# A helical minibinder against a peptidase C39 domain

## The starting interface

The starting design was a 69-residue helical minibinder, modelled with three of its helices and a connecting loop resting against the target, a peptidase C39 domain-containing protein from the PVC group. All structures and effects on binding were computed predictions, not measurements.

Target sequence: MKMSFSSIWPGLVSAGLLAACTAPKQGAHLLDVPFLEQPDDLCGPASVSMVARFYGVEPDLEKLEQDVFLPALAGSIPDLLAEGARRQGLDAEVVRCEEPQLHEWLAAGFPLILLLAPAGKDPRGHFVVATGSKPAKSALRVHSGSRQNRWLAARHWKKRWEEAGNKIVLIHPAESIAGR

Starting binder sequence: MKLTLEEQLQFVAKEILDSVDQGKPVDYKALAKELGAFNASAFVKLLKEKFSDNKEIQKALEEWEKAQQ

In binder helix 1, L5 lay against target L80, and Q8 hydrogen-bonded to target D79. In helix 2, K33 hydrogen-bonded to the backbone of target E163, E34 formed a salt bridge with target R96 and a backbone hydrogen bond to target K167, and L35 touched target I77. The following loop placed F38 among target L115, A117, P118, G125 and A164. Binder A37, together with A42, K45 and L46 of helix 3, covered a nonpolar patch formed by target L70, A72 and L73.

Each mutant was made from, and compared with, the best design at that point, called the parent.

## The central loop and its neighbouring helices

The first mutant carried A42->E, and predicted binding held steady. Like the alanine, the glutamate rested on target L73, and it added a salt bridge with target R124. An exposed ion pair often barely repays the cost of stripping water from its charges, which may explain the lack of gain. The starting design remained the parent.

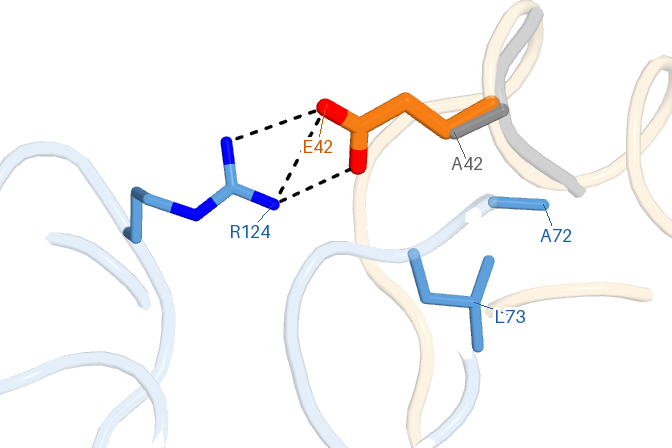
A42->E beside target A72, L73 and R124, with the old side chain in gray, the new one in orange and target residues in blue. The close-ups each come from a single predicted structure, whose polar contacts are dashed; the discussion ignores those that don't recur across predictions.

When F38->E and A42->E were applied together, modelled binding weakened greatly. The binder could no longer be placed reliably on the target, so its new contacts were unknown. Since A42->E alone had been tolerated, the likely cause was F38->E, which put a charge where an aromatic ring had filled a nonpolar site.

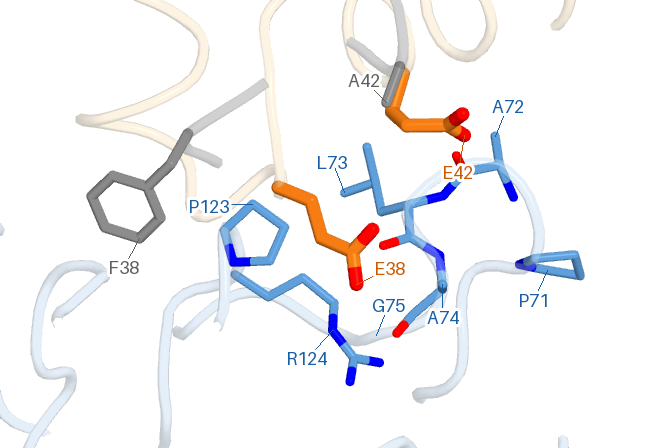
F38->E and A42->E, overlaid on the parent's pose, near target L73, P123 and R124.

With L5->K and G36->F, the binder's predicted hold loosened sharply, and no dependable binding mode emerged. Lysine brought a charge to the position that had covered target L80. Phenylalanine added a bulky ring where the loop glycine had just grazed target S76, I77, P78, L115 and K167. Either mutation could have been responsible.

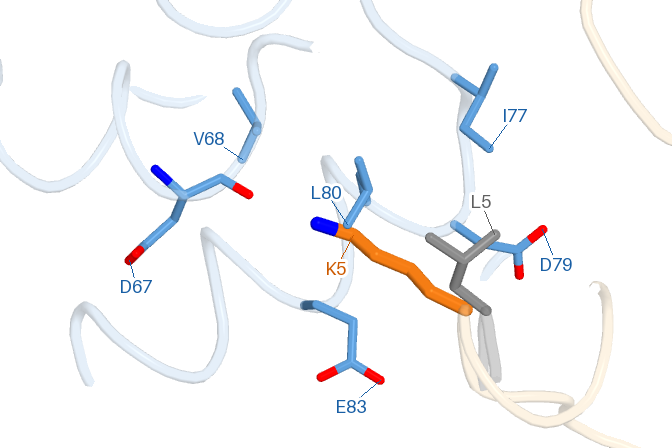
L5->K, overlaid on the parent's pose, near target D79, L80 and E83.

The computed effect of L35->F with K45->Y was to weaken binding severely. In the parent, L35 had met target I77 and K45 had met target A72, but the mutant's position was uncertain. Rigid aromatic rings may have fitted poorly at one or both sites.

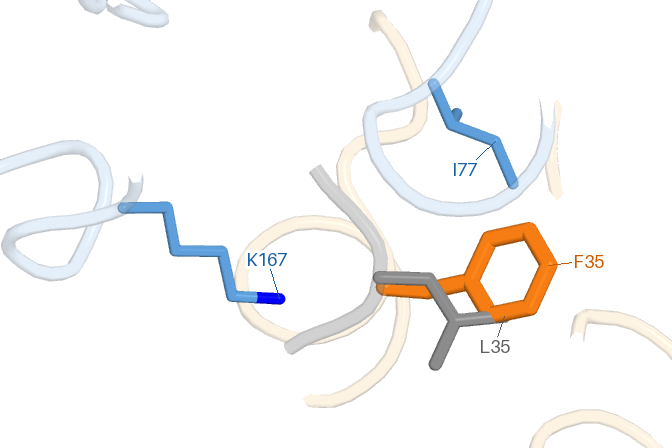
L35->F, overlaid on the parent's pose, beside target I77 and K167.

A37->E was informative in that it greatly impaired predicted binding. The alanine's methyl group had sat against target L73, whereas the glutamate mutant had no well-defined place on the target. This nonpolar contact probably offered neither room for a longer side chain nor compensation for its charge.

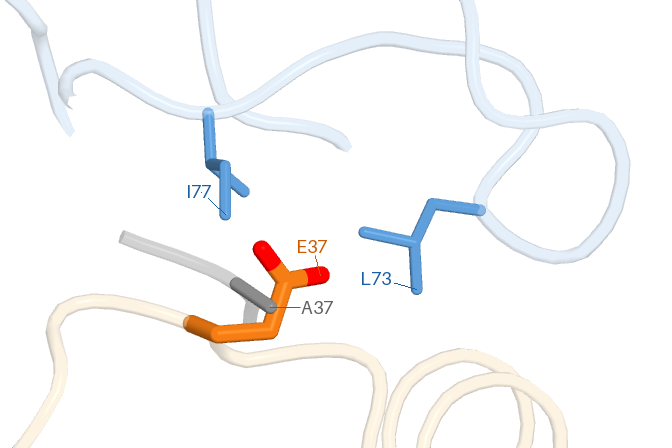
A37->E, overlaid on the parent's pose, beside target L73 and I77.

## The polar contacts around helices 1 and 2

E34->F was tried, and binding dropped steeply in the model. The backbone hydrogen bond to target K167 survived, but the salt bridge with target R96 disappeared. Elsewhere, binder K33 lost its hydrogen bond to target E163, and K45 left target A72. These scattered losses suggested that the ring had disturbed how the binder was seated.

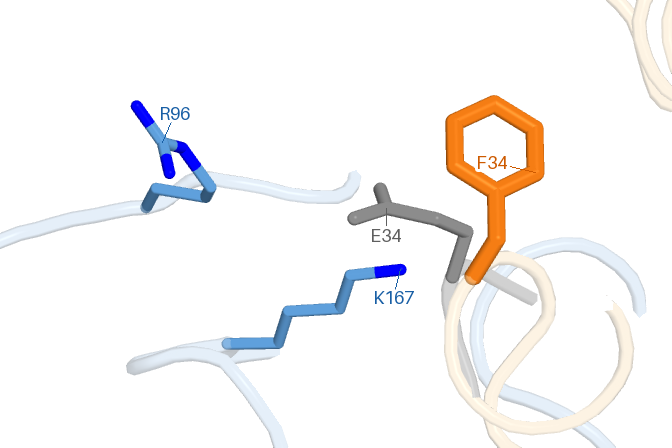
E34->F beside target R96 and K167.

When K33->H and E34->Q were applied, predicted binding stayed about the same, and the parent was retained. Histidine preserved the hydrogen bond to the backbone of target E163. Glutamine kept the backbone bond to target K167 but gave up the salt bridge with target R96. That bridge therefore seemed dispensable, and the cost of E34->F more plausibly came from phenylalanine's bulk or nonpolar character.

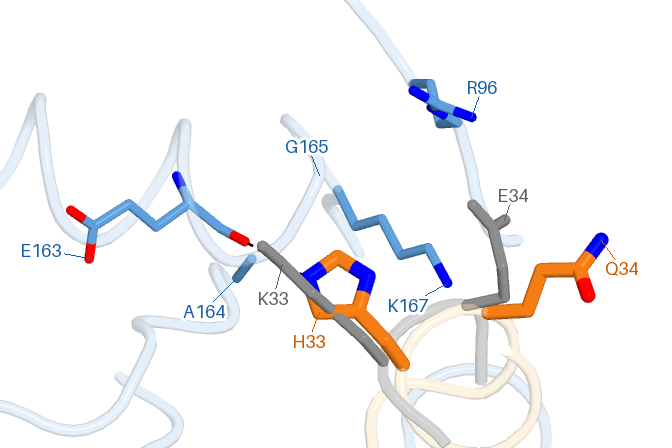
K33->H and E34->Q near target R96, E163 and K167.

With T4->N, the binder's modelled hold was essentially unchanged. The threonine, just ahead of helix 1, had only brushed target E83, and the asparagine made no lasting contact. Exchanging small polar residues at the rim apparently mattered little, and the mutation was not kept.

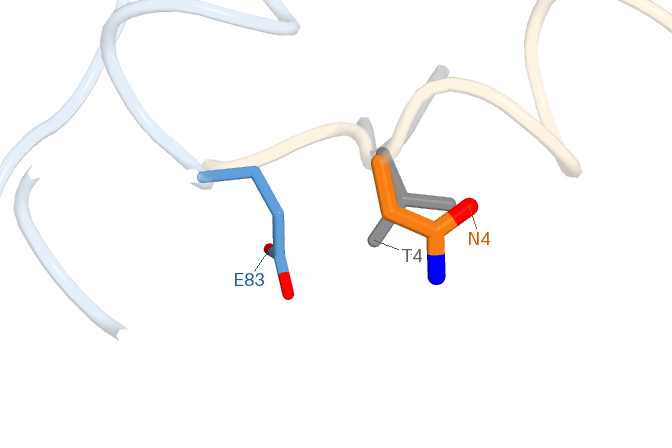
T4->N beside target E83.

What Q8->D and K45->Y did to predicted binding was weaken it. Aspartate replaced the hydrogen bond to target D79 with a close approach of two negative charges, while tyrosine still lay on target A72. Binder K33 also lost its bond to target E163, and L46 slipped off target L73. Repulsion was a plausible cause, although the tyrosine's share could not be separated.

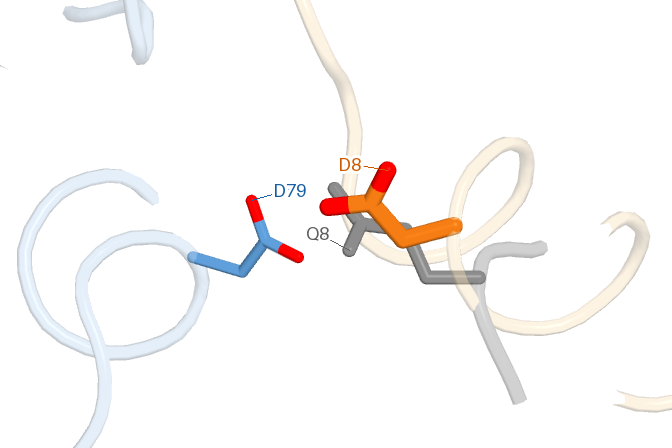
Q8->D beside target D79.

## The nonpolar contacts in and around the central loop

F38->E alone was instructive because it severely impaired computed binding. The ring's contacts with target L115, A117, P118, G125 and A164 gave way to an unresolved binding mode. This mutation was thus sufficient to account for the earlier loss alongside A42->E, presumably because a carboxylate is costly to bury among nonpolar groups.

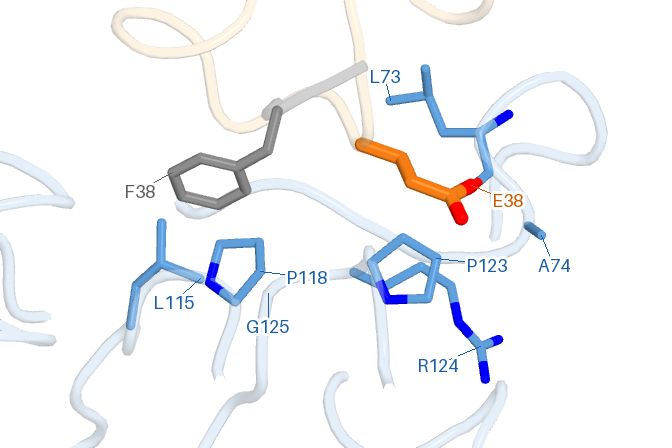
F38->E, overlaid on the parent's pose, near target L115, P118 and G125.

L35->F was tried with F43->K, and predicted binding fell far below the parent's, leaving no trustworthy arrangement of the complex. Binder F43 had scarcely reached target L73, so a lysine there may have disturbed the binder's own packing. Both mutants containing L35->F had now fared very poorly. This hinted at crowding near target I77, though neither isolated the mutation.

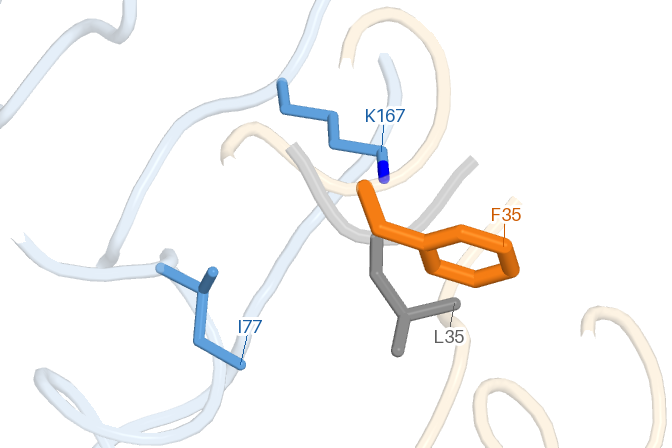
L35->F beside target I77 and K167.

When K33->H and F38->L were combined, modelled binding weakened. Histidine again bonded to the backbone of target E163. Leucine retained contact with target L115, A117, P118 and A164 but missed G125, and binder K45 lost target A72. As K33->H had been tolerated in another pairing, the likelier explanation was that leucine filled the site less completely than the ring.

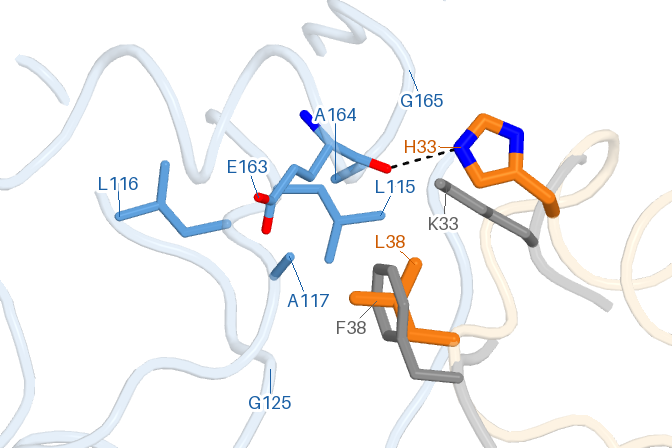
F38->L and K33->H near target L115, A117, G125 and E163.

With F38->A and E49->L, the predicted hold loosened drastically, and the binder found no convincing position. E49 had made only glancing contact with target A72, whereas alanine at position 38 removed most of a well-packed side chain. Loss of the ring fitted the other results at that position, although E49->L may have contributed.

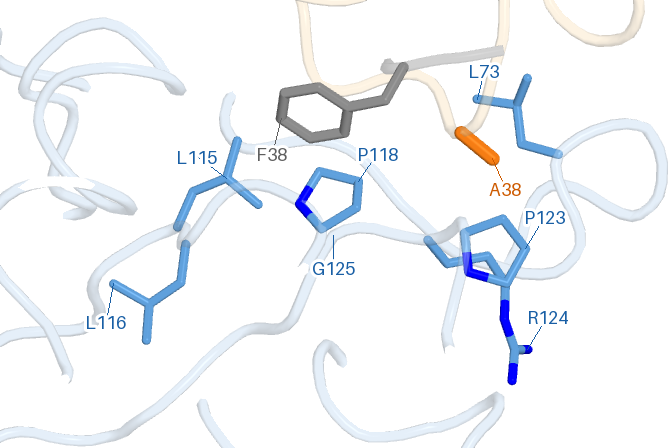
F38->A, overlaid on the parent's pose, near target L115, P118 and G125.

## Helix 3 and the edges of the interface

The effect of A40->V was to strengthen predicted binding, and this mutant became the parent. Neither alanine nor valine at this helix 3 position made steady contact with the target, and binder K45 no longer rested on target A72, so the contacts did not explain the gain. The larger side chain might have steadied the binder near the F38 loop, but that remained conjecture.

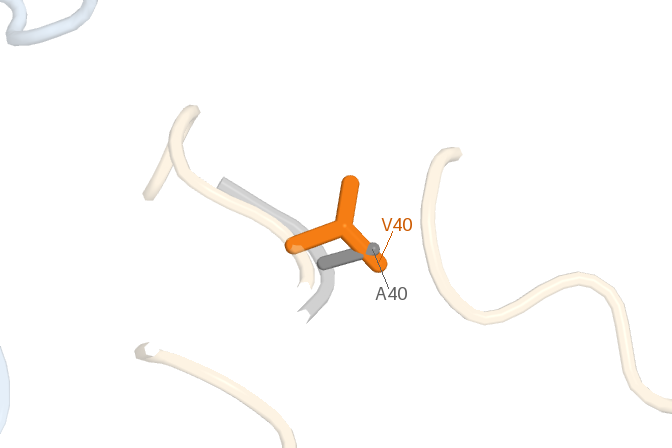
A40->V in the binder, with no target residue close enough to be drawn.

L3->I with E49->R, made on the V40 parent, was notable for greatly impairing modelled binding. Binder L3 had only skimmed target D79 and R86, as E49 had target A72, and the mutant could not be positioned with confidence. Such marginal contacts did not account for so large a loss, and neither the altered branching nor the charge reversal could be singled out.

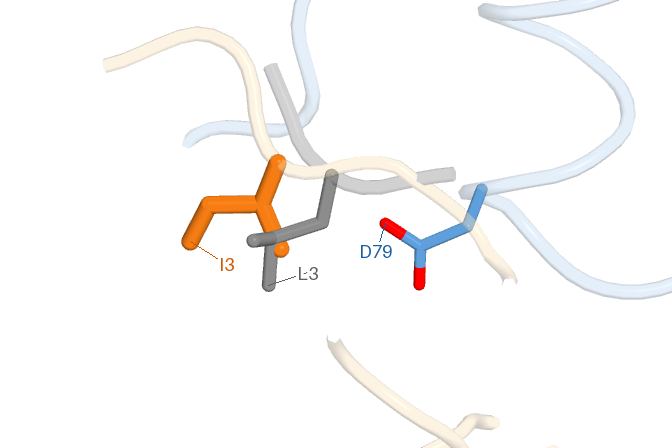
L3->I beside target D79.

A42->G was tried, and computed binding held roughly level. Without its methyl group, position 42 only grazed target A72 and L73. Binder K45 regained contact with target A72 as L46 lost it. Together with the glutamate result, this suggested that the side chain at position 42 contributed little. The parent kept its alanine.

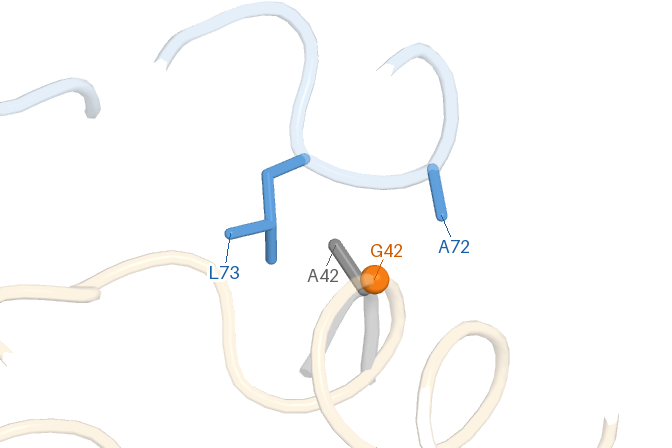
A42->G beside target A72 and L73.

## Helix 1 opposite target D79

When Q8->L and E56->R were applied, predicted binding strengthened, and both joined V40 in a new parent. Leucine gave up the hydrogen bond to target D79 but still packed against that residue, while binder L35 lost its contact with target I77. Position 56, in helix 4, had no stable target contact before or after. Leucine may have been cheaper to bury than glutamine, or arginine may have helped through overall charge or helix stability; their contributions were not separated.

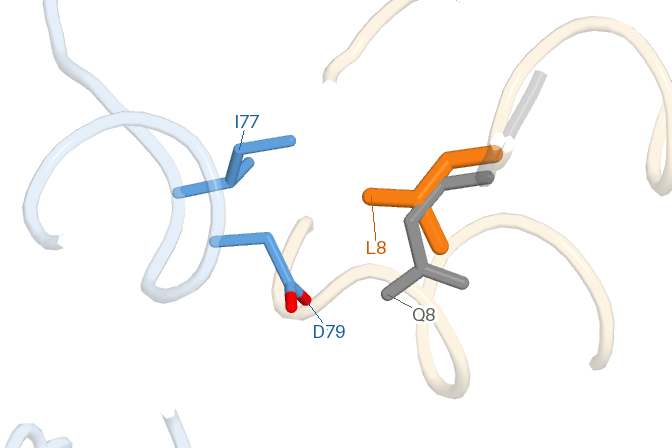
Q8->L beside target I77 and D79.

With L8->F, the binder's expected hold loosened greatly, and the leucine was retained. Unlike leucine, the ring did not settle against target D79. Binder L35 recovered target I77, but K2 lost a salt bridge with target D91, and both the packing of T4 and a backbone hydrogen bond from L5 to target E83 disappeared. The ring was probably too large, displacing the binder's amino-terminal end.

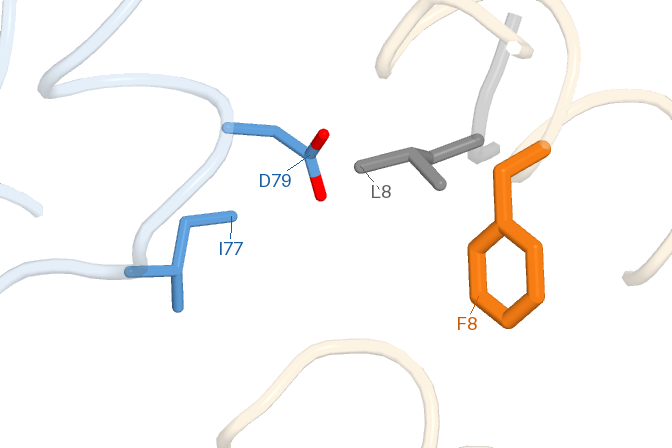
L8->F beside target I77 and D79.

## The interface as a whole

The best design carried Q8->L, A40->V and E56->R. It was predicted to bind far better than the starting design, and its interface was modelled with confidence.

Final binder sequence: MKLTLEELLQFVAKEILDSVDQGKPVDYKALAKELGAFNVSAFVKLLKEKFSDNKRIQKALEEWEKAQQ

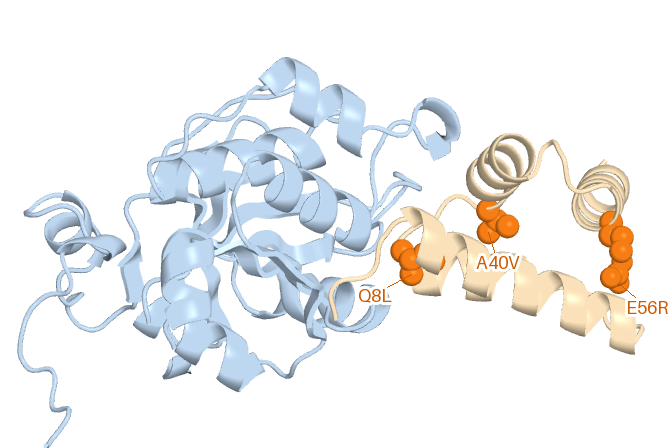
The final complex, with the target in pale blue, the binder in pale orange and the side chains changed by Q8->L, A40->V and E56->R as orange spheres.

The predictions favored a binder anchored by phenylalanine at position 38, among target L115, A117, P118, G125 and A164. Every mutant that replaced it fared worse, the one with leucine least severely. They also favored nonpolar cover for target L70, A72 and L73, supplied chiefly by a small A37 and by L46, which was never varied. Position 42 was permissive.

In helix 1, the preferred design set L5 against target L80 and a medium-sized L8 against target D79, with K2 and T4 reaching target D91 and E83 nearby. At positions 33 and 34, polar residues that preserved the hydrogen bonds to target E163 and K167 sufficed, even without the salt bridge to target R96. Away from the contact surface, valine was favored at position 40, and arginine at 56 was supported only in combination with L8.

The predictions argued most directly against glutamate at binder positions 37 and 38 and phenylalanine at 8 and 34. Paired mutations gave less certain warnings against aspartate facing target D79, lysine at 5 or 43, aromatic rings at 35, 36 or 45, and changes at 3 or 49. Overall, they favored closely fitting nonpolar side chains over added bulk or extra salt bridges.